The starting design was a helical minibinder of 81 residues that laid its second, third and fourth helices against an immunoglobulin-like domain-containing protein from an unclassified Pseudomonas. All structures and outcomes given here are a prediction model's expectations, and real binding may differ.

Target sequence: MAKLTATETVSEGGQITYTVTLTNKDGLPINSHSALTLTLSDCKTVITVPANGTTGSVTVTAPDNVYSGANAPVEQSLKYVSGADAWKFEQLTLDETKVSTEVTDEPG

Starting binder: SRAAAERADLERYARRAAGMIRELRRLKRQGRRREADRLIFRIFDLMVAYPSPEHRRAFRRNPDLMNENIALEDEAVALIN

Backbone model:
């Protein structure tokens, strides 16, 4: 199973860190694989879990374009996994639960 | 036969994905970023929707086509930005 987590709160222009964790059905880390690439629901944010790694992360700047509502949260979910071993996992399940980052208007 | 039909289906999918990726390369070379961004979504929608659990098993039974598909996926990811 692959599960996404994200920074809970960030100021405008701040950094959001997205982390993917690989676990087996018992919730234990999976760490025997080639590198995996996970693409998030925006089809722009990509996280690499290195070969034999259990986690991968990426940091992005909170969007400038939250114009329709102050403090609109940034939502993402796992959309796709690729890489040589992605096709070997018959049951590599993506937890597609949305993660949400609140954006505050508080200046840094 | 079922094996031949299975393989033909995987080849049709691969041709469709490869064609969309070629068009994405073309749009990016031309600086047509908004069109490229829309096509990226369509490519990932195809890749999410088409390979069912049965198609994943079919790819494992046809490793040459599986390896080609992995290369197409890698190219699609490389073209995101």
């Amino acid at each position: 199973m692959a599960k996404l987590t994200a920074t809970e709160t960030v100021s405008e222009g701040g950094q959001i860190t997205y982390t993917v964790t690989l676990t087996n059905k018992d919730g234990l880390p999976i760490n025997s694989h080639s590198a995996l690439t996970l693409t998030l629901s925006d089809c722009k944010t990509v996280i690499t879990v290195p070969a034999n790694g259990t986690t991968g992360s990426v940091t992005v700047t909170a969007p400038d374009n939250v114009y329709s509502g102050a403090n609109a949260p940034v939502e993402q979910s796992l959309k796709y996994v690729s890489g040589a071993d992605a096709w070997k996992f018959e049951q590599l399940t993506l937890d597609e639960t949305k993660v949400s980052t609140e954006v505050t208007d508080e200046p840094g | 036969s079922r094996a031949a039909a299975e393989r033909a289906d995987l080849e049709r999918y691969a041709r469709r994905a490869a064609g969309m990726i070629r068009e994405l390369r073309r749009l990016k070379r031309q600086g047509r970023r908004r069109e490229a961004d829309r096509l990226i979504f369509r490519i990932f929608d195809l890749m999410v929707a088409y390979p069912s659990p049965e198609h994943r098993r079919a790819f494992r039974r046809n490793p040459d086509l599986m390896n080609e598909n992995i290369a197409l996926e890698d190219e699609a990811v490389a073209l995101i930005n």

On the binder's second helix, Phe41, Phe44, Met47 and Val48 covered the surface around target Cys43, Lys79 and Tyr80, while Asp37 and Asp45 formed salt bridges with target Lys44 and Lys79, respectively. The third and fourth helices gathered around target Trp87, and binder Glu73 hydrogen-bonded to both that tryptophan and target Tyr80. Each candidate was made from, and compared with, the best design so far, called the parent sequence.

With methionine in place of Phe44, predicted binding was reduced. The phenylalanine had rested against target Thr39, Cys43, Lys79 and Tyr80, whereas methionine kept only Cys43, although binder Ile80 gained contact with target Val46. A flexible chain probably filled this site less well than a broad, rigid ring.

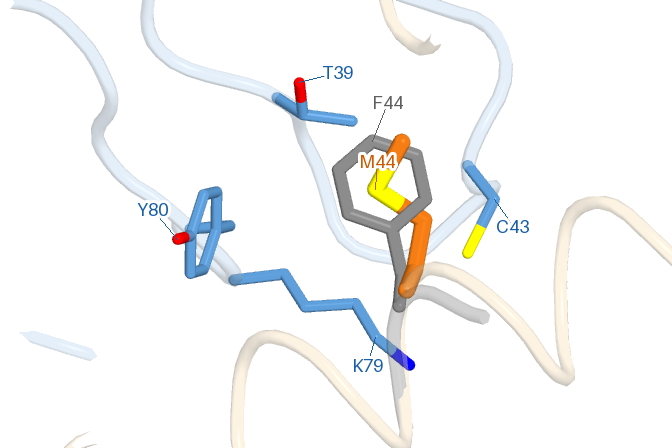
Methionine (orange) in place of Phe44 (gray), with target Thr39, Cys43, Lys79 and Tyr80 (blue). Only one of the repeated predictions is pictured each time, with dashes for its possible hydrogen bonds; the text follows the consensus of the predictions, so the two can differ.

Methionine in place of Phe44, combined with phenylalanine in place of Glu73, was strongly disfavored by the calculation. The binder could not be placed reliably, so its new contacts were unknown. Phenylalanine cannot accept the glutamate's hydrogen bonds from target Tyr80 and Trp87, which plausibly added to the cost of the methionine.

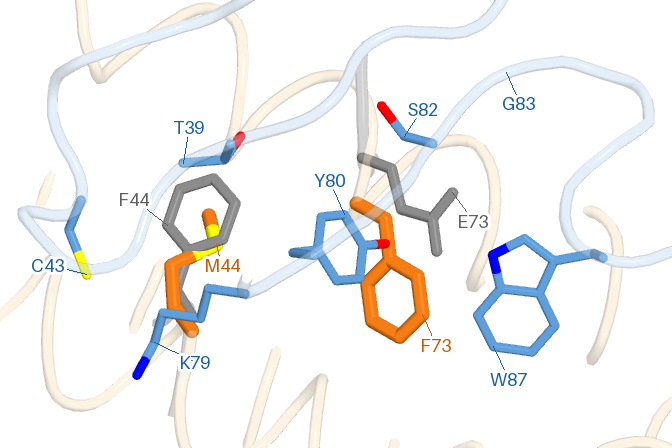
Methionine in place of Phe44 and phenylalanine in place of Glu73, with target Cys43, Lys79, Tyr80 and Trp87.

A candidate with tryptophan in place of Phe59 and valine in place of Ile80 was less likely to bind, by the model. In the third helix, the larger ring still met target Trp87, but neighboring binder Arg60 lost its hydrogen bond to that residue's backbone. In the fourth, the shorter valine kept target Lys44 and let go of Cys43. Either mutation could have been responsible.

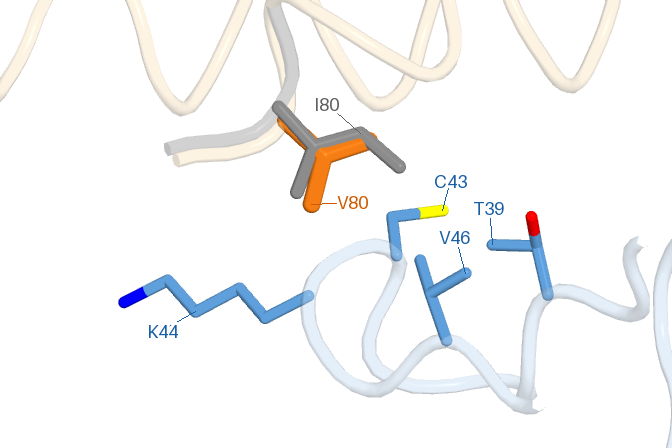
Valine in place of Ile80, with target Thr39, Cys43, Lys44 and Val46.

Leucine in place of Phe41, together with valine in place of Arg56, reduced predicted binding. Phe41 had lain against Asp42 and Cys43 in a target loop, and leucine reached only Cys43. On the third helix, valine touched target Trp87 as the arginine had. The smaller side chains may have covered less surface, but their effects were not separated.

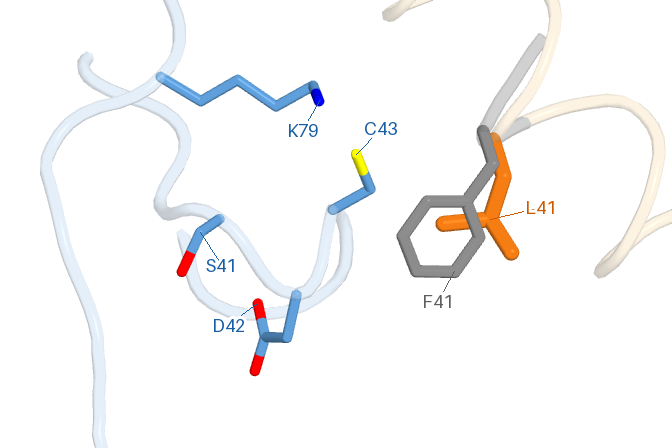
Leucine in place of Phe41, with target Ser41, Asp42, Cys43 and Lys79.

The calculation disfavored histidine in place of Ile40. Both side chains merely grazed target Cys43, so the contacts did not explain the result. The isoleucine may have mattered more for supporting the binder's own second helix.

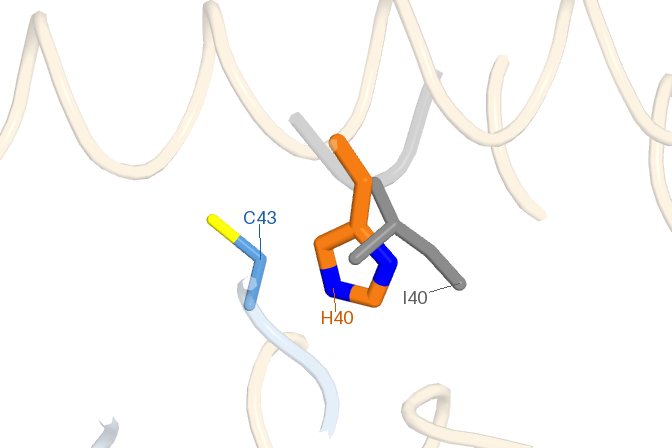
Histidine in place of Ile40, with target Cys43.

With glutamine in place of Arg29 and arginine in place of Phe41, predicted binding was improved. Position 29, on the binder's first helix, had no lasting contact with the target before or after. Arg41 stayed against target Cys43 but gave up Asp42, and binder Pro51 eased away from target Trp87. A positive charge might suit a loop bearing an aspartate, but no salt bridge appeared there, and neither mutation could be credited alone. Both entered the parent sequence.

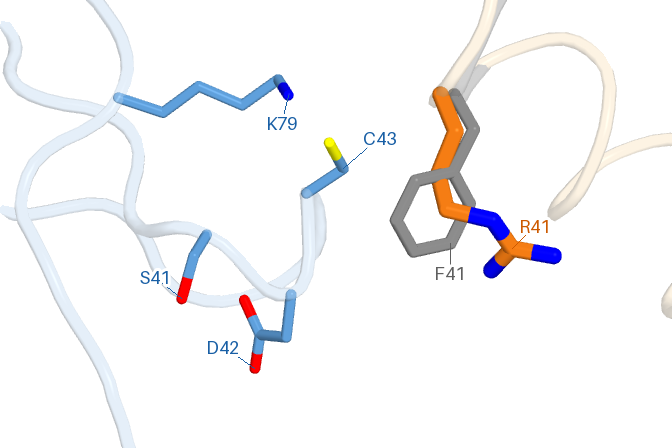
Arginine in place of Phe41, with target Ser41, Asp42, Cys43 and Lys79.

On this new background, methionine in place of Phe44 again reduced predicted binding. This time it retained all of the ring's partners, target Thr39, Cys43, Lys79 and Tyr80. Reaching the same residues was evidently not enough, which suggested that the flat shape or rigidity of phenylalanine mattered.

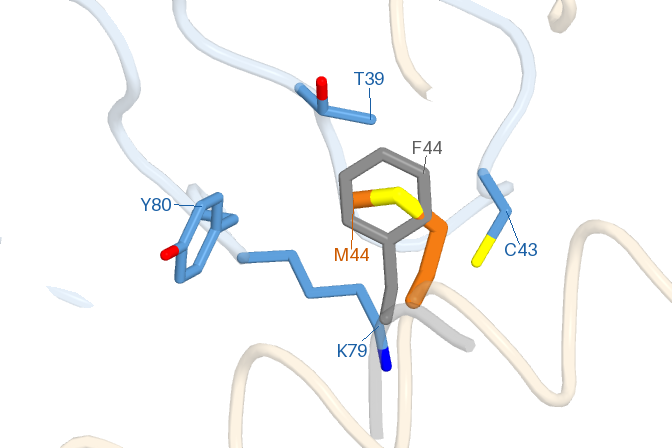
Methionine in place of Phe44, with target Thr39, Cys43, Lys79 and Tyr80.

Lysine in place of Phe44 and isoleucine in place of Arg56 made the design far less likely to bind, by the model. No dependable arrangement of the complex emerged. Lysine would have brought a positive charge beside target Lys79, where the ring had been, and isoleucine lacked the polar side chain of Arg56, a residue that hydrogen-bonded to the backbone of target Ala86 in the parent sequence. Both may have contributed.

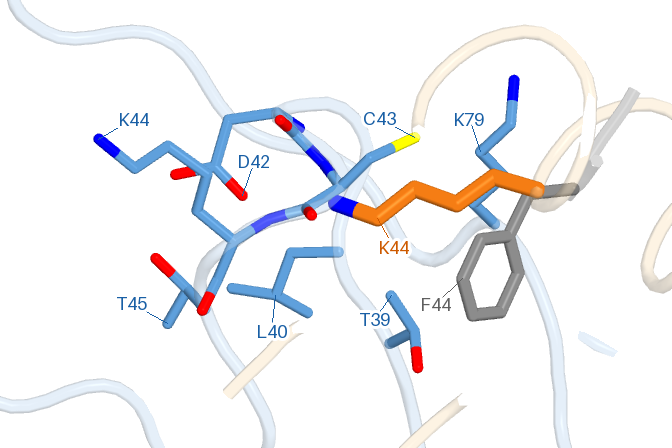
Lysine in place of Phe44, overlaid on the earlier design's pose, with target Thr39, Asp42, Cys43 and Lys79.

Tyrosine in place of Glu73 greatly reduced predicted binding. From the fourth helix, it still touched target Tyr80 and Ser82, but it lost contact with Trp87 and hydrogen-bonded to neither aromatic residue. Binder Arg56 also lost its bond to target Ala86. A carboxylate can accept hydrogen bonds from a phenol and an indole at once, an arrangement the bulkier tyrosine apparently could not reproduce.

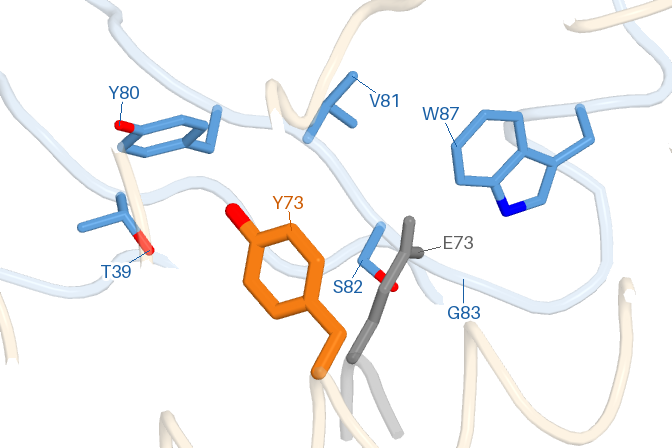
Tyrosine in place of Glu73, with target Tyr80, Ser82 and Trp87.

Phenylalanine in place of Glu73, now on its own, was heavily disfavored by the calculation. The glutamate's interactions gave way to a faint touch on target Tyr80. The disturbance also spread, as binder Arg56 parted from target Ala86 and Trp87, and binder Ile70 from target Ala84. Despite its aromatic surroundings, this position seemed to need a polar acceptor.

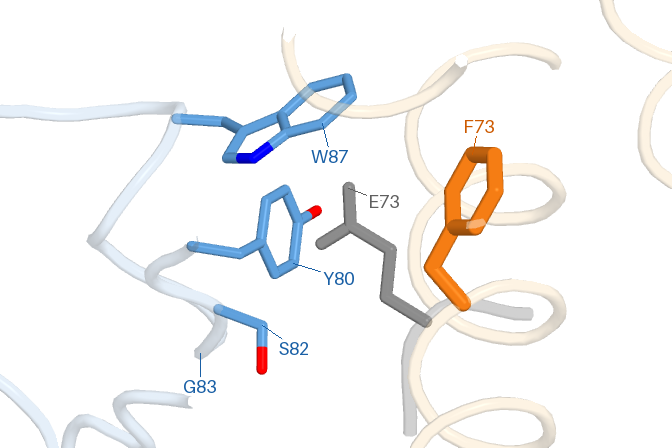
Phenylalanine in place of Glu73, with target Tyr80, Ser82, Gly83 and Trp87.

With alanine in place of Asp45 and lysine in place of Arg60, the candidate was less likely to bind, by the model. Lysine preserved the arginine's hydrogen bond to the backbone of target Trp87 and its salt bridge with target Glu90. Alanine forfeited the second helix's salt bridge to target Lys79 and made no steady contact instead. That was the visible loss, although the pairing left the cause uncertain.

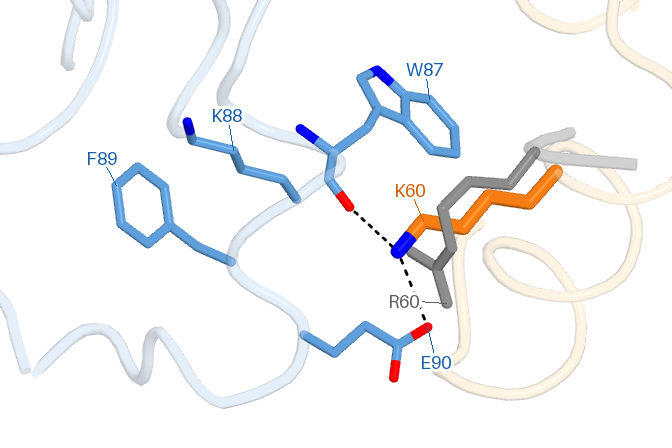
Lysine in place of Arg60, with target Trp87, Lys88, Phe89 and Glu90.

Serine in place of Pro51 was favored by the calculation. In the loop between the binder's second and third helices, proline had only brushed target Trp87, and serine only brushed target Tyr80. Binder Val48 and Val77 lost their contacts with target Tyr80 and Val46, respectively. The contacts thus offered no explanation, though removing proline's constraint on the backbone may have relaxed the loop. Ser51 was carried forward.

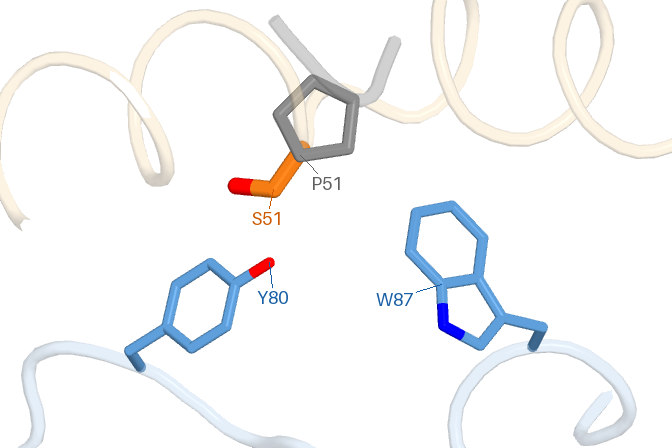
Serine in place of Pro51, with target Tyr80 and Trp87.

Asparagine in place of Ile80 reduced predicted binding. Near the end of the fourth helix, isoleucine had leaned on target Lys44 and Val46. Asparagine traded these for a hydrogen bond to the backbone of target Cys43, while binder Asn69 came against target Trp87. A hydrogen bond made in competition with water probably did not repay the lost nonpolar contact.

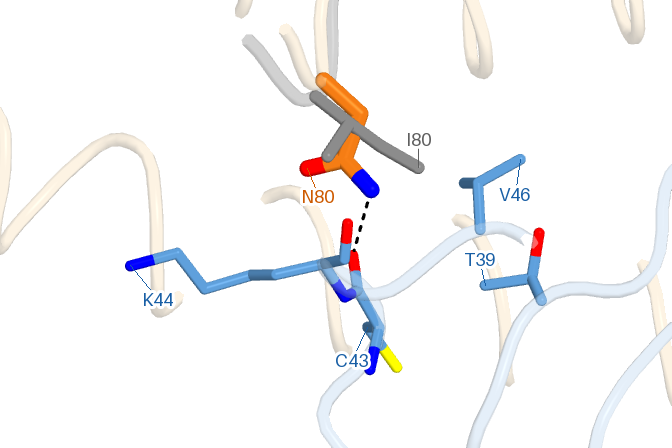
Asparagine in place of Ile80, with target Thr39, Cys43, Lys44 and Val46.

A candidate carrying leucine in place of Phe59 and tryptophan in place of Glu73 was much less likely to bind, by the model. Its position on the target was too uncertain for contacts to be read. Both original residues had bordered target Trp87, and the glutamate had hydrogen-bonded to target Tyr80. The result agreed with those for other rings at position 73, though leucine may have shared the blame.

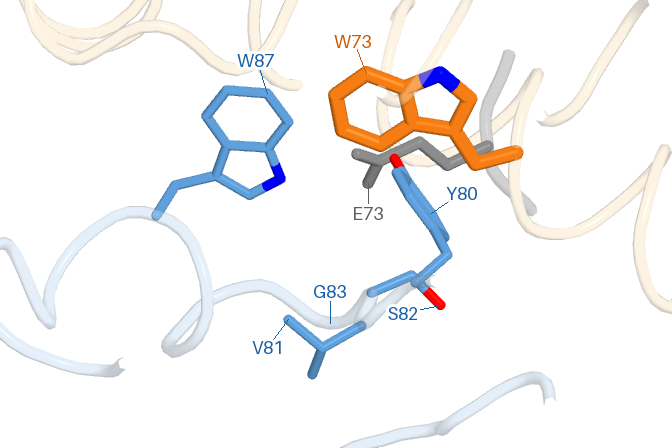
Tryptophan in place of Glu73, with target Tyr80, Ser82 and Trp87.

Threonine in place of Ile40 and phenylalanine in place of Ile70 left predicted binding essentially unchanged. Threonine, like isoleucine, scarcely reached target Cys43. On the fourth helix, Phe70 kept target Ala84 but lost Trp87, binder Glu73 also slipped off that tryptophan, and binder Val77 regained target Val46. These shifts may have been minor or may have cancelled, and neither mutation was kept.

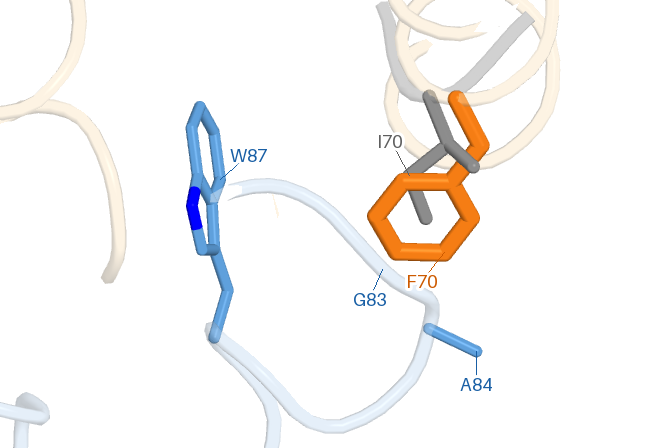
Phenylalanine in place of Ile70, with target Gly83, Ala84 and Trp87.

With phenylalanine in place of Met47 and tyrosine in place of Ser51, predicted binding was improved. Phe47 sat against target Tyr80, as methionine had. Where serine had hardly met the target, Tyr51 stretched across its Tyr80, Val81, Ala86 and Trp87 and hydrogen-bonded to the Ala86 backbone. Binder Val48 and Val77 recovered target Tyr80 and Val46, while binder Phe44 lost target Cys43, binder Ile70 lost target Trp87, and binder Arg56 lost its bond to Ala86. Tyrosine's combination of ring and hydroxyl offered a plausible explanation, but neither mutation was tested alone. Both were kept.

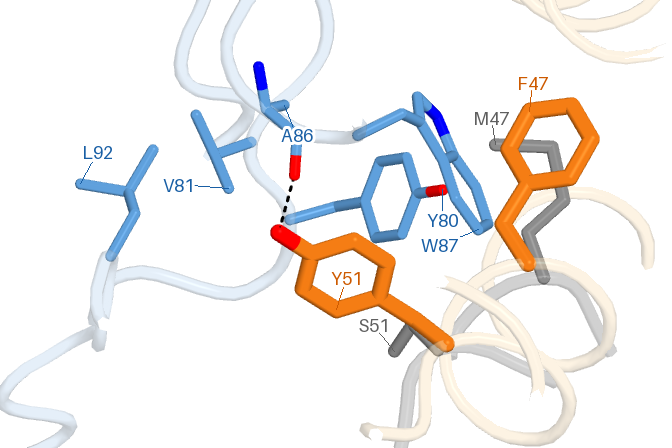
Tyrosine in place of Ser51 and phenylalanine in place of Met47, with target Tyr80, Val81, Ala86, Trp87 and Leu92.

This candidate was the best overall, with predicted binding greatly improved over the starting design. It carried glutamine in place of Arg29, arginine in place of Phe41, phenylalanine in place of Met47 and tyrosine in place of Pro51.

Final binder: SRAAAERADLERYARRAAGMIRELRRLKQQGRRREADRLIRRIFDLFVAYYSPEHRRAFRRNPDLMNENIALEDEAVALIN

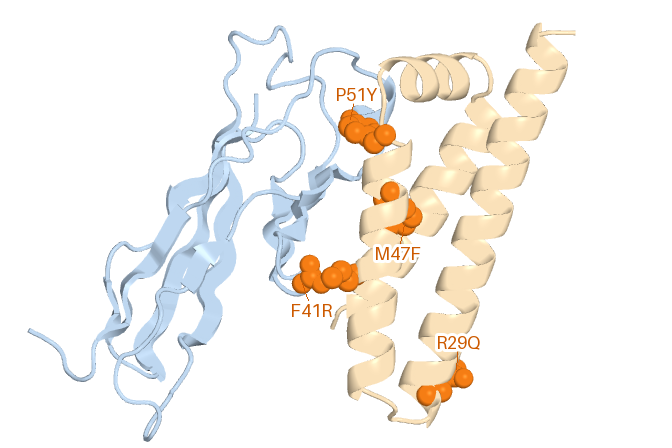
The final complex, with the target in pale blue, the binder in pale orange and the side chains that differ from the start as orange spheres.

Taken together, the predictions favored a binder built around target Tyr80 and Trp87. The clearest preferences were for glutamate at binder position 73, accepting hydrogen bonds from both, and phenylalanine at 44, lying across target Thr39, Lys79 and Tyr80. Phenylalanine at 47 and tyrosine at 51 were favored as a pair. Around this center, the best binder kept Arg56, Phe59 and Arg60 against target Trp87, aspartates at 37 and 45 opposite the target's lysines, and nonpolar isoleucine at 80, while its Arg41 hydrogen-bonded to the backbone of target Ser41. The predictions argued most strongly against an aromatic ring at binder position 73, and also against giving up the ring at 44 or placing histidine at 40 or asparagine at 80.